A nanobody against a BMC circularly permuted domain-containing protein

The site on this target, a BMC circularly permuted domain-containing protein from Bacillota, posed a problem of mixed chemistry. Nonpolar side chains lay among charged groups and the exposed backbone of loops, so a binder had to cover hydrophobic surface while compensating the polar groups that it took away from water.

Target sequence: MDCRIIKSPGENTLAILNRRKGSKEELGTPDAVGLVQGKLIEMICATDVAEKAVGVTIEDIRGSCPQNMILLAIFGDTASVTAAIEEIKRREKNGQW

Starting nanobody sequence: EVQLVESGGGLVQPGRSLTLSCAASGFTVSNYDVGWYRQAPGKQRELVAAIKGGYPLYIDSVRGRFTISRDNAKNSIYLQMNSLRPEDTALYYCARIDSPPGGYLAKYYWGQGTQVTVSS

Folding the sequences together gives this model.
């Protein structure tokens, strides 16, 4: 499973994410964006972990077909996004979702 | 008025334990996300541990050593810190973490902080 953090995302980066997210609600600018991609089973598990994290908002990021989940986006301040990503990585490493 | 007051910090040797306490007023701790953050000199404030819906979350560097808990009767939040290391030296803050209302950024209510110093 691939996990990345974008700190201080640029305007075009956010525009791409906002156009492809499942929610159509326009929100303000996050301090960081966590990105998670993997097998569908891993993605569902990672979504549940991120939903239970503090200080973040989660979104599915869709491809050309809006019903296909391509990756998980985790929006928030840098500390909250970092903590959520660390927990996802820990759960994957331990196999304990 | 929402208030958070930390206590329990101090100077300790490596390998020792401390319990931090956070007395909350103006809200019920069980109804909100709460956590402990820390800030070392010259560094950004980082999450240490949090509780959301009774589910604890820890950063990797403290997992297995620190335990977050709350006592709803005393309206208080605790951080049990075991096996302390010099790198745990920081000003520790208790926080209420509100879900982002119409935005991605959480709103925080902070205490004043309690200093923890771990040195030989």
């Amino acid at each position: 499973m691939d996990c990345r953090i974008i700190k201080s995302p640029g305007e075009n980066t956010l525009a791409i994410l906002n156009r492809r997210k499942g929610s159509k609600e326009e929100l303000g600018t996050p301090d960081a964006v966590g990105l998670v991609q993997g097998k569908l089973i891993e993605m569902i598990c990672a979504t549940d972990v991120a939903e239970k994290a503090v200080g973040v908002t989660i979104e599915d990021i869709r491809g050309s077909c809006p019903q296909n989940m391509i990756l998980l986006a985790i929006f928030g301040d840098t500390a909250s996004v970092t903590a959520a990503i660390e927990e996802i990585k820990r759960r994957e490493k331990n196999g304990q979702w | 008025e929402v208030q958070l007051v930390e206590s329990g910090g101090g100077l300790v040797q490596p390998g020792r334990s401390l319990t931090l306490s956070c007395a909350a007023s103006g809200f019920t701790v069980s109804n909100y996300d709460v956590g402990w953050y820390r800030q070392a000199p010259g560094k950004q404030r980082e999450l240490v541990a949090a509780i959301k819906g009774g589910y604890p979350l820890y950063i990797d560097s403290v997992r297995g050593r620190f335990t977050i808990s709350r006592d709803n009767a005393k309206n208080s939040i605790y951080l049990q810190m075991n096996s302390l290391r010099p790198e745990d030296t920081a000003l520790y803050y208790c926080a209420r973490i509100d879900s982002p209302p119409g935005g991605y950024l959480a709103k925080y209510y902070w205490g004043q902080g309690t200093q923890v110093t771990v040195s030989s």

All structures and all effects on binding came from computation, and none from measurement. Residues were numbered sequentially along each chain, without an antibody numbering scheme. Every change was made in the binder, and each mutant was built on and compared with the running best, initially the starting nanobody.

1. With lysine in place of Gly53 and tyrosine in place of Leu105, the direction of predicted binding was steeply downward. Gly53, in CDR2, had made no lasting contact, whereas Leu105, in CDR3, had rested against target Pro30, Asp31, Gly76 and Asp77. The mutant could not be placed reliably on the target. Added bulk may have interfered at either position, and the starting design was kept.

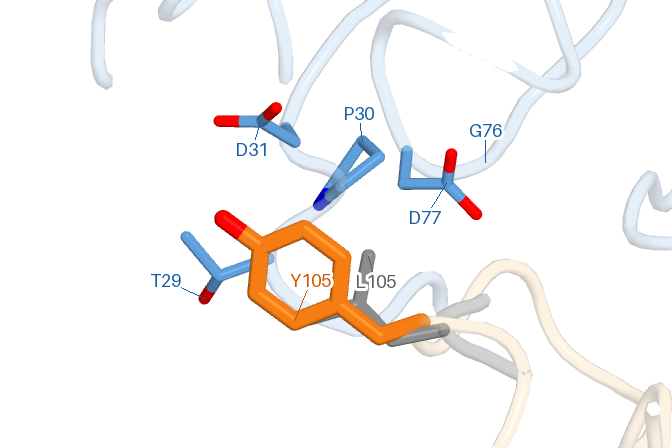
Tyrosine (orange) in place of Leu105 (gray), with target Thr29, Pro30, Asp31, Gly76 and Asp77 in blue. Dashes in these pictures mark polar contacts in a single prediction; the text counts only contacts that most of the models share.

2. Following the introduction of arginine in place of Ile59, phenylalanine in place of Gly103 and tryptophan in place of Tyr104, the nanobody was predicted to bind about as strongly as before. Arg59 formed a salt bridge with target Glu86, and the Phe103 backbone hydrogen-bonded to target Glu26. Trp104 kept the tyrosine's packing against target Pro30, Thr57 and Phe75 and gained a backbone hydrogen bond with Leu27, but lost the bond to Asn18. Gains and losses may have cancelled, and no change was carried forward.

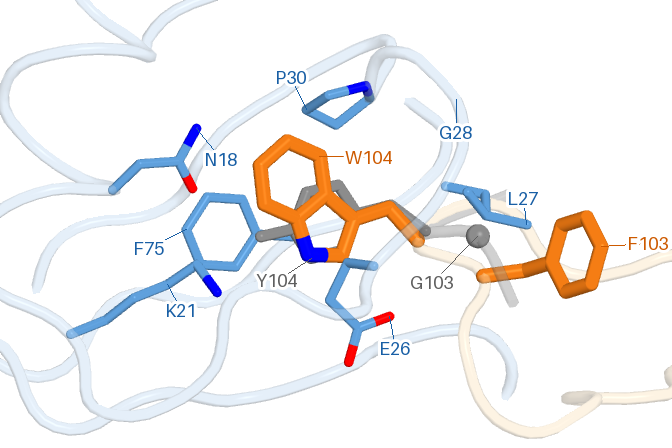
Tryptophan in place of Tyr104 and phenylalanine in place of Gly103, with target Asn18, Glu26, Leu27, Pro30 and Phe75.

3. Valine in place of Ala50, tyrosine in place of Lys52 and phenylalanine in place of Gly103 pushed predicted binding sharply downward. Binder Ala50 and Lys52 had both touched target Val54, the lysine also lying along target Lys52 and Ala53. No dependable bound arrangement emerged, and the mutant was dropped. Since Phe103 had been tolerated in mutant 2, crowding around Val54 seemed the likelier cause.

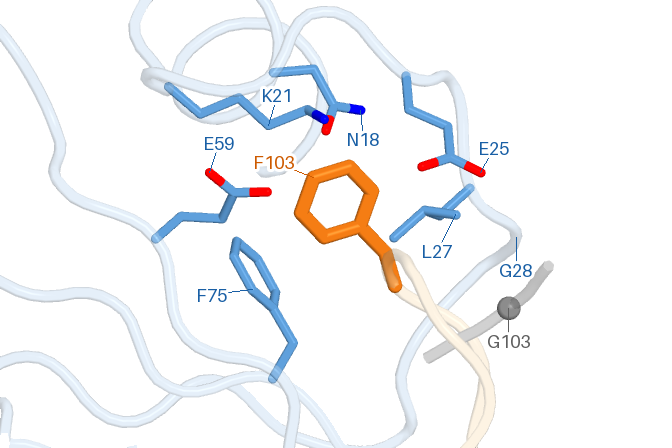
Phenylalanine in place of Gly103, overlaid on the earlier design's pose, with target Asn18, Lys21, Leu27 and Phe75.

4. In models of the complex, the mutant with asparagine in place of Leu105 and histidine in place of Tyr108 bound more favorably than the running best. Asn105 traded the leucine's contacts for packing against target Gly28 and a hydrogen bond to the Thr29 backbone, a natural partner for an amide. His108 kept the bond to target Asp77, though not that to Ser80. In the binder framework, Tyr37 now bonded to target Ser80 and Gln44 to target Lys7. The two changes, whose effects could not be separated, were both carried forward.

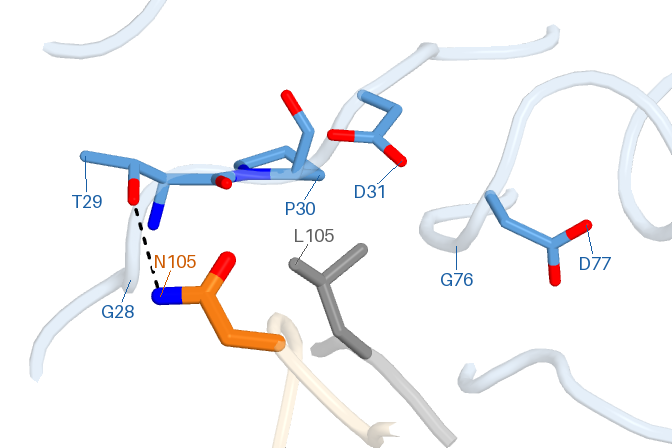
Asparagine in place of Leu105, with target Gly28, Thr29, Pro30 and Asp77.

5. For glutamate in place of Gly103, leucine in place of Asn105 and tyrosine in place of His108, the predicted trend in binding was downward. Leu105 and Tyr108 recovered their original contacts, and the Glu103 backbone bonded to target Thr57. However, binder Tyr37 lost target Ala79 and Ser80, and Gln44 lost target Lys7, suggesting that the framework's engagement depended on CDR3. Mutant 4 remained the running best.

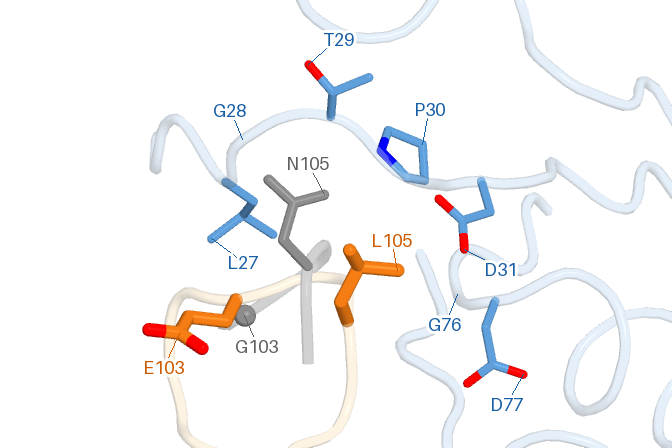
Leucine in place of Asn105 and glutamate in place of Gly103, with target Leu27 to Asp31, Gly76 and Asp77.

6. With arginine in place of Gly53 and valine in place of Ser99, the nanobody was predicted to bind far more weakly. Arg53 grazed target Glu51, where glycine had lacked a partner, and Val99 packed against target Gly55, where serine had brushed Val56. These contacts did not explain the loss, and neither change was kept. Both mutants that replaced Gly53 fared badly, so its backbone freedom may have mattered, but neither tested it alone.

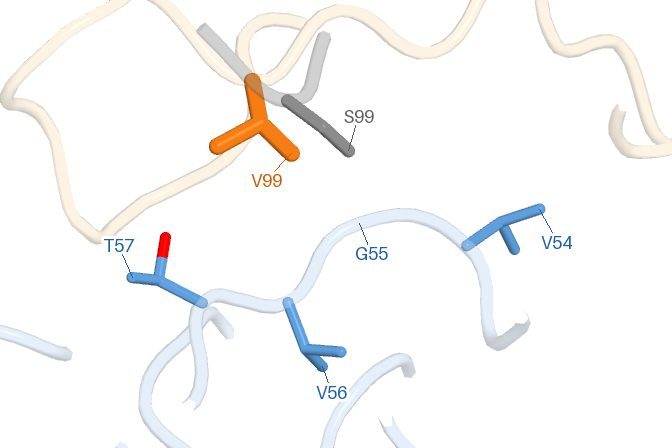
Valine in place of Ser99, with target Val54, Gly55, Val56 and Thr57.

7. Leucine in place of both Ile97 and Pro100 drove computed binding far downward. Position 97 still met target Val54, and position 100 still skimmed target Thr57, but binder Asp33 lost its contact with Val54 and binder Arg63 its packing against target Arg90. Altered branching or loss of the rigid proline may have shifted the fit. The pair was discarded.

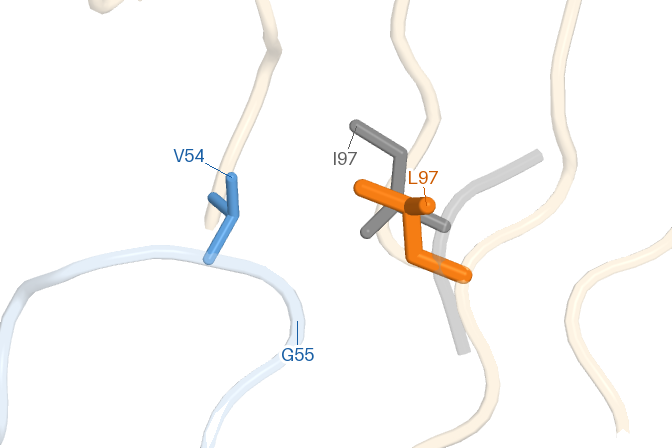
Leucine in place of Ile97, with target Val54 and Gly55.

8. In the modelled complex, the mutant with tyrosine in place of Lys52 and threonine in place of Tyr104 bound far less favorably than the running best. The binder's lysine had lain along target residues 52 to 54, while Tyr104 had covered target Leu27, Gly28, Pro30, Thr57 and Phe75 and bonded to Glu59. Threonine was probably too short to span that surface, but the mutant's placement was uncertain and either change could have been responsible. Neither was kept.

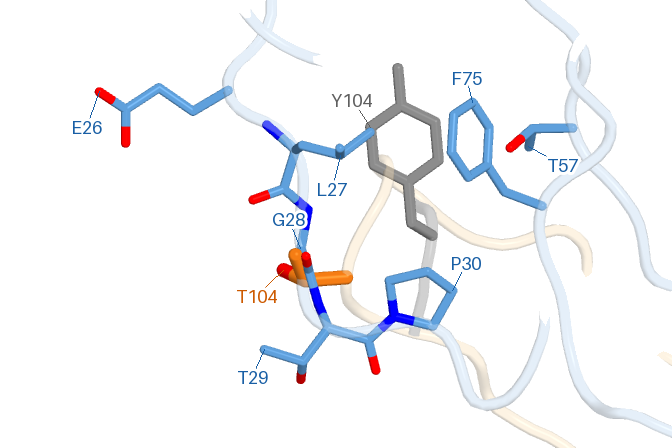
Threonine in place of Tyr104, overlaid on the earlier design's pose, with target Leu27, Gly28, Pro30, Thr57 and Phe75.

9. With histidine in place of Tyr55, alanine in place of Gly103 and glutamine in place of Asn105, the direction of predicted binding was upward. The contacts offered no clear reason. Binder position 55 still had no steady partner, position 103 still grazed target Thr57, and Gln105 only brushed target Thr29, giving up the asparagine's hydrogen bond. Alanine may have stiffened the loop, but no change was isolated. All three entered the running best.

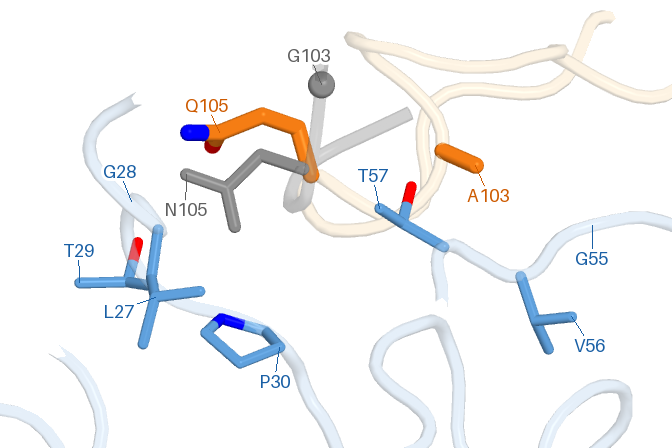
Glutamine in place of Asn105 and alanine in place of Gly103, with target Gly28, Thr29, Pro30 and Thr57.

10. Following the single change of serine in place of Asp98, the nanobody was predicted to bind more strongly. Both residues made only glancing contact with target Gly55, so no new bond accounted for the gain. A carboxylate is costly to strip of water without a partner, and a small neutral side chain may have eased that cost. This mutant became the running best.

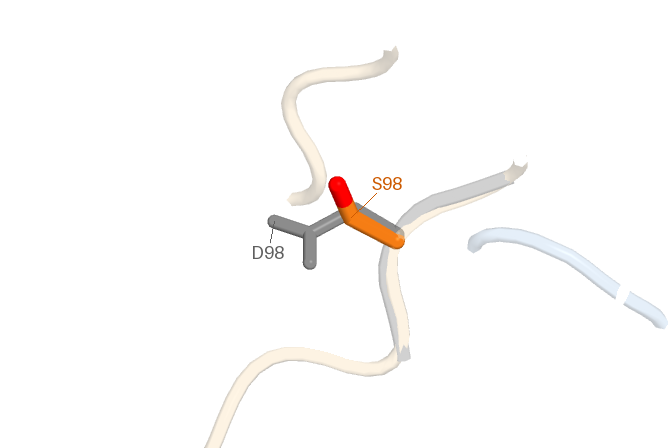
Serine in place of Asp98, with no target residue near enough to be drawn.

11. Aspartate in place of Ser98, glutamate in place of Ala103 and asparagine in place of Gln105 pushed predicted binding steeply downward. In the running best, Ala103 had come to rest on target Phe75 and Gln105 on target Pro30. Glu103 lost the Phe75 contact, and although Asn105 bonded to target Asp31 and the Asp77 backbone, binder Tyr37 and His108 lost their respective bonds to target Ser80 and Asp77. Undoing the previous gain probably contributed, and the changes were rejected.

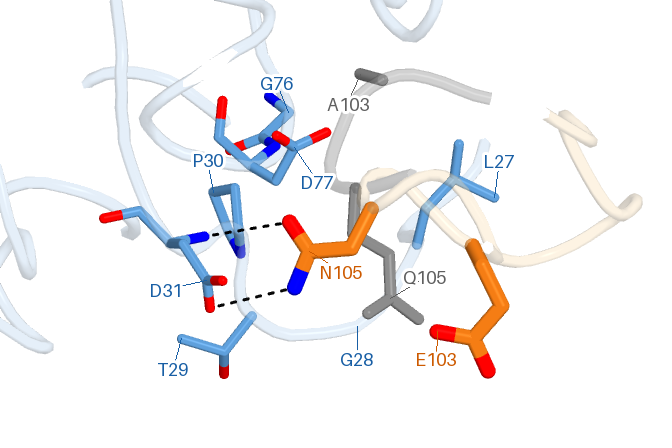
Asparagine in place of Gln105 and glutamate in place of Ala103, with target Leu27, Pro30, Asp31 and Asp77.

12. In the calculations, the mutant with serine in place of Lys52 and leucine in place of Ile97 bound much less favorably than the running best. Both original residues had pressed against target Val54, and no trustworthy complex was obtained without them. Lysine has a hydrocarbon stem that serine lacks, so poorer coverage of the valine was a plausible cause. The mutant was set aside.

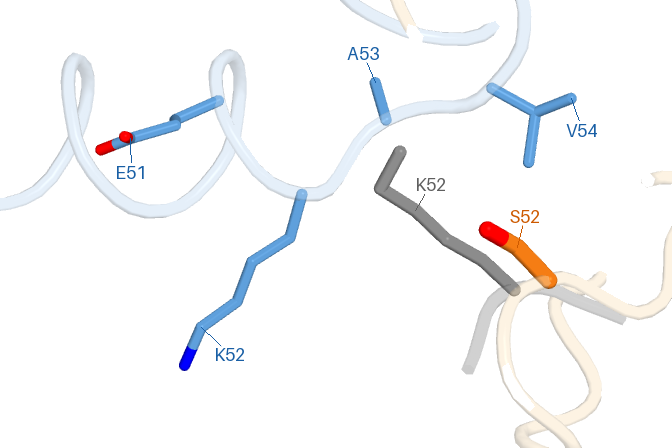
Serine in place of binder Lys52, with target Glu51, Lys52, Ala53 and Val54.

13. For leucine in place of Gln105 alone, the predicted trend in binding was downward. Glutamine had lain against target Pro30, whereas leucine found no lasting partner. New packing by binder Pro100 on target Val56 and Thr57, and by Tyr104 on target Thr29, did not compensate. Leucine had reached Pro30 in earlier designs, so its fit apparently depended on the rest of the loop. Glutamine was retained.

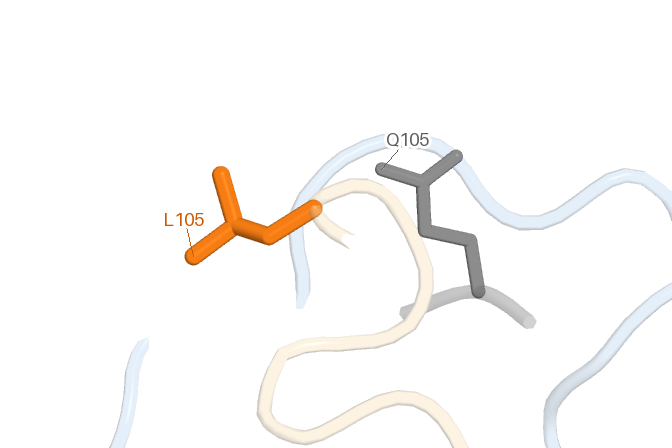
Leucine in place of Gln105, with the old binder overlaid on the new pose and no target residue close enough to be drawn.

14. With threonine in place of Ser98 and glutamate in place of Tyr104, the nanobody was expected to bind far more weakly. Thr98 skimmed target Gly55 as serine had, but Glu104 kept neither the tyrosine's bond to target Asn18 nor its packing against Gly28, Pro30 and Phe75. Binder Ser99 gained bonds to the target backbone at Gly55 and Val56. Loss of the ring from a largely nonpolar surface was the likelier cause, though not isolated, and both changes were dropped.

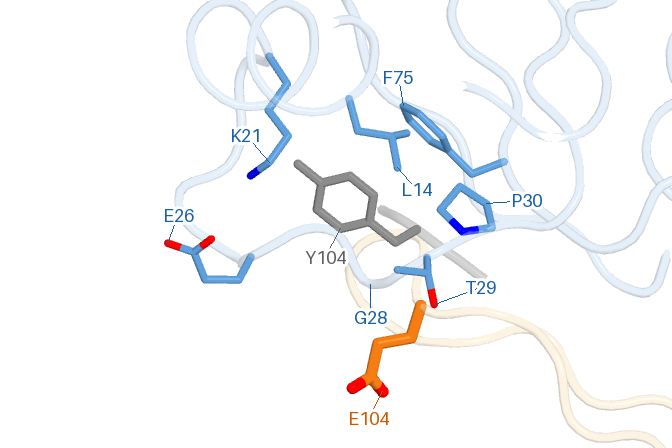
Glutamate in place of Tyr104, with target Leu14, Lys21, Gly28, Pro30 and Phe75.

15. Lysine in place of Ala106 sent modelled binding sharply downward. Alanine had sat against target Gly55, whereas lysine held no contact and the binder shifted on the target. A glycine surface permits close approach, which probably left room for a methyl group but not a long charged chain. Alanine stayed.

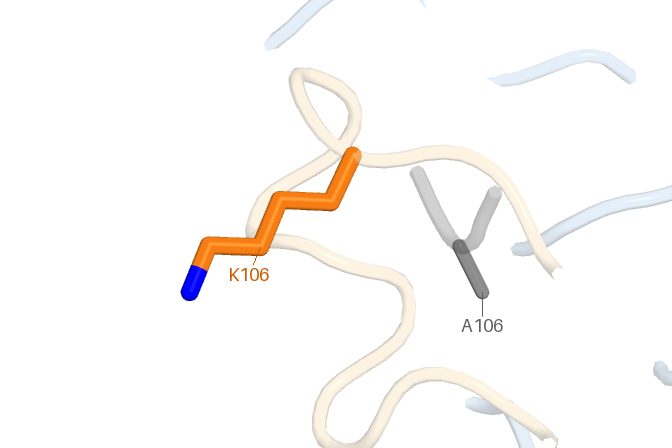
Lysine in place of Ala106, with the old binder overlaid on the new pose and no target residue within drawing range.

16. In the computed complex, the mutant with phenylalanine in place of both Tyr58 and Tyr104 and leucine in place of Gln105 bound far less favorably than the running best. Position 58 still grazed target Glu87. Phe104 retained target Pro30 but lost Asn18, Gly28 and Phe75, and Leu105 again lacked a partner. The loss exceeded that from leucine alone, suggesting that the Tyr104 hydroxyl helped to seat its ring, although a role for position 58 was not excluded. Nothing was carried forward.

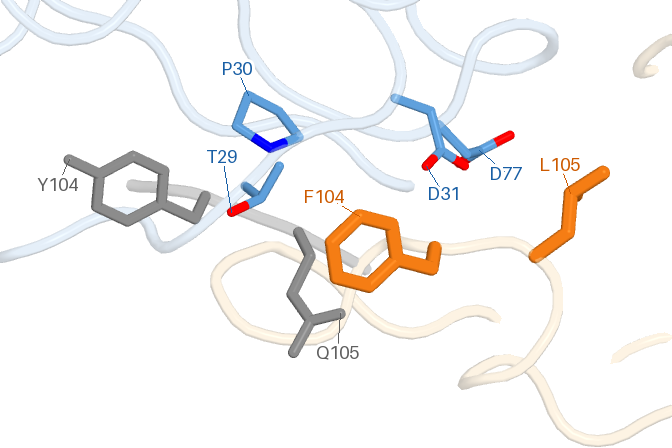
Phenylalanine in place of Tyr104 and leucine in place of Gln105, with the old binder overlaid on the new pose beside target Thr29, Pro30, Asp31 and Asp77.

17. With arginine in place of Ser98, the direction of predicted binding was steeply downward. Serine had lightly touched target Gly55, and the mutant could not be positioned with confidence. Since serine had also outperformed aspartate, the position seemed to suit a small neutral residue better than either charge. Serine was kept.

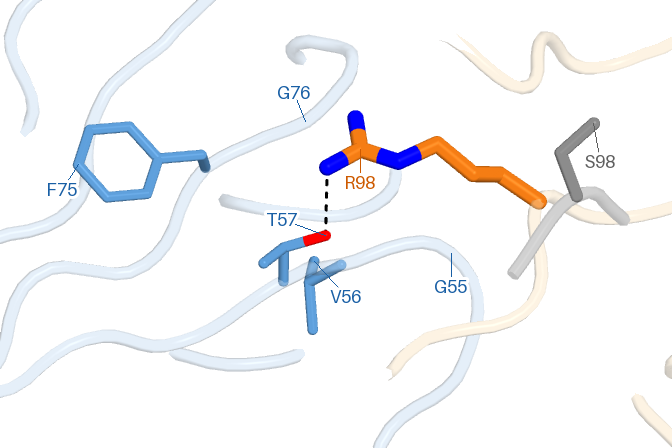
Arginine in place of Ser98, with target Gly55, Val56, Thr57, Phe75 and Gly76.

The best design overall was mutant 10, predicted to bind far better than the starting nanobody through a confidently modelled interface. It carried histidine in place of Tyr55, serine in place of Asp98, alanine in place of Gly103, glutamine in place of Leu105 and histidine in place of Tyr108.

Final sequence: EVQLVESGGGLVQPGRSLTLSCAASGFTVSNYDVGWYRQAPGKQRELVAAIKGGHPLYIDSVRGRFTISRDNAKNSIYLQMNSLRPEDTALYYCARISSPPGAYQAKHYWGQGTQVTVSS

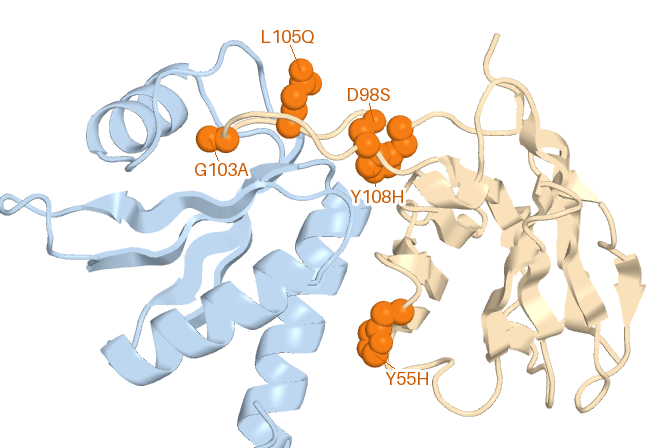
The whole final complex, with the target pale blue, the binder pale orange and the side chains that differ from the start as orange spheres.

The predictions favored a binder that enclosed target Val54 with Asp33, Leu47, Ala50, Lys52 and Ile97, and set the small Ala106 against target Gly55. At target Pro30 and Phe75 they favored an aromatic residue at binder position 104, with tyrosine also bonding to target Asn18 and tryptophan tolerated in one combination. Ala103 and the polar Gln105 flanked this ring, while position 98 did best small and neutral. Polar contacts completed the interface: binder His108 with target Asp77 and Ser80, framework Tyr37, Gln44 and Arg63 with target Ser80, Lys7 and Glu87 respectively, and the CDR3 backbone with target Thr57. Single changes argued against aspartate or arginine at binder position 98, leucine at 105 and lysine at 106. Combined changes argued, less directly, against replacing Gly53, removing the ring or hydroxyl of Tyr104, or reshaping the side chains around target Val54.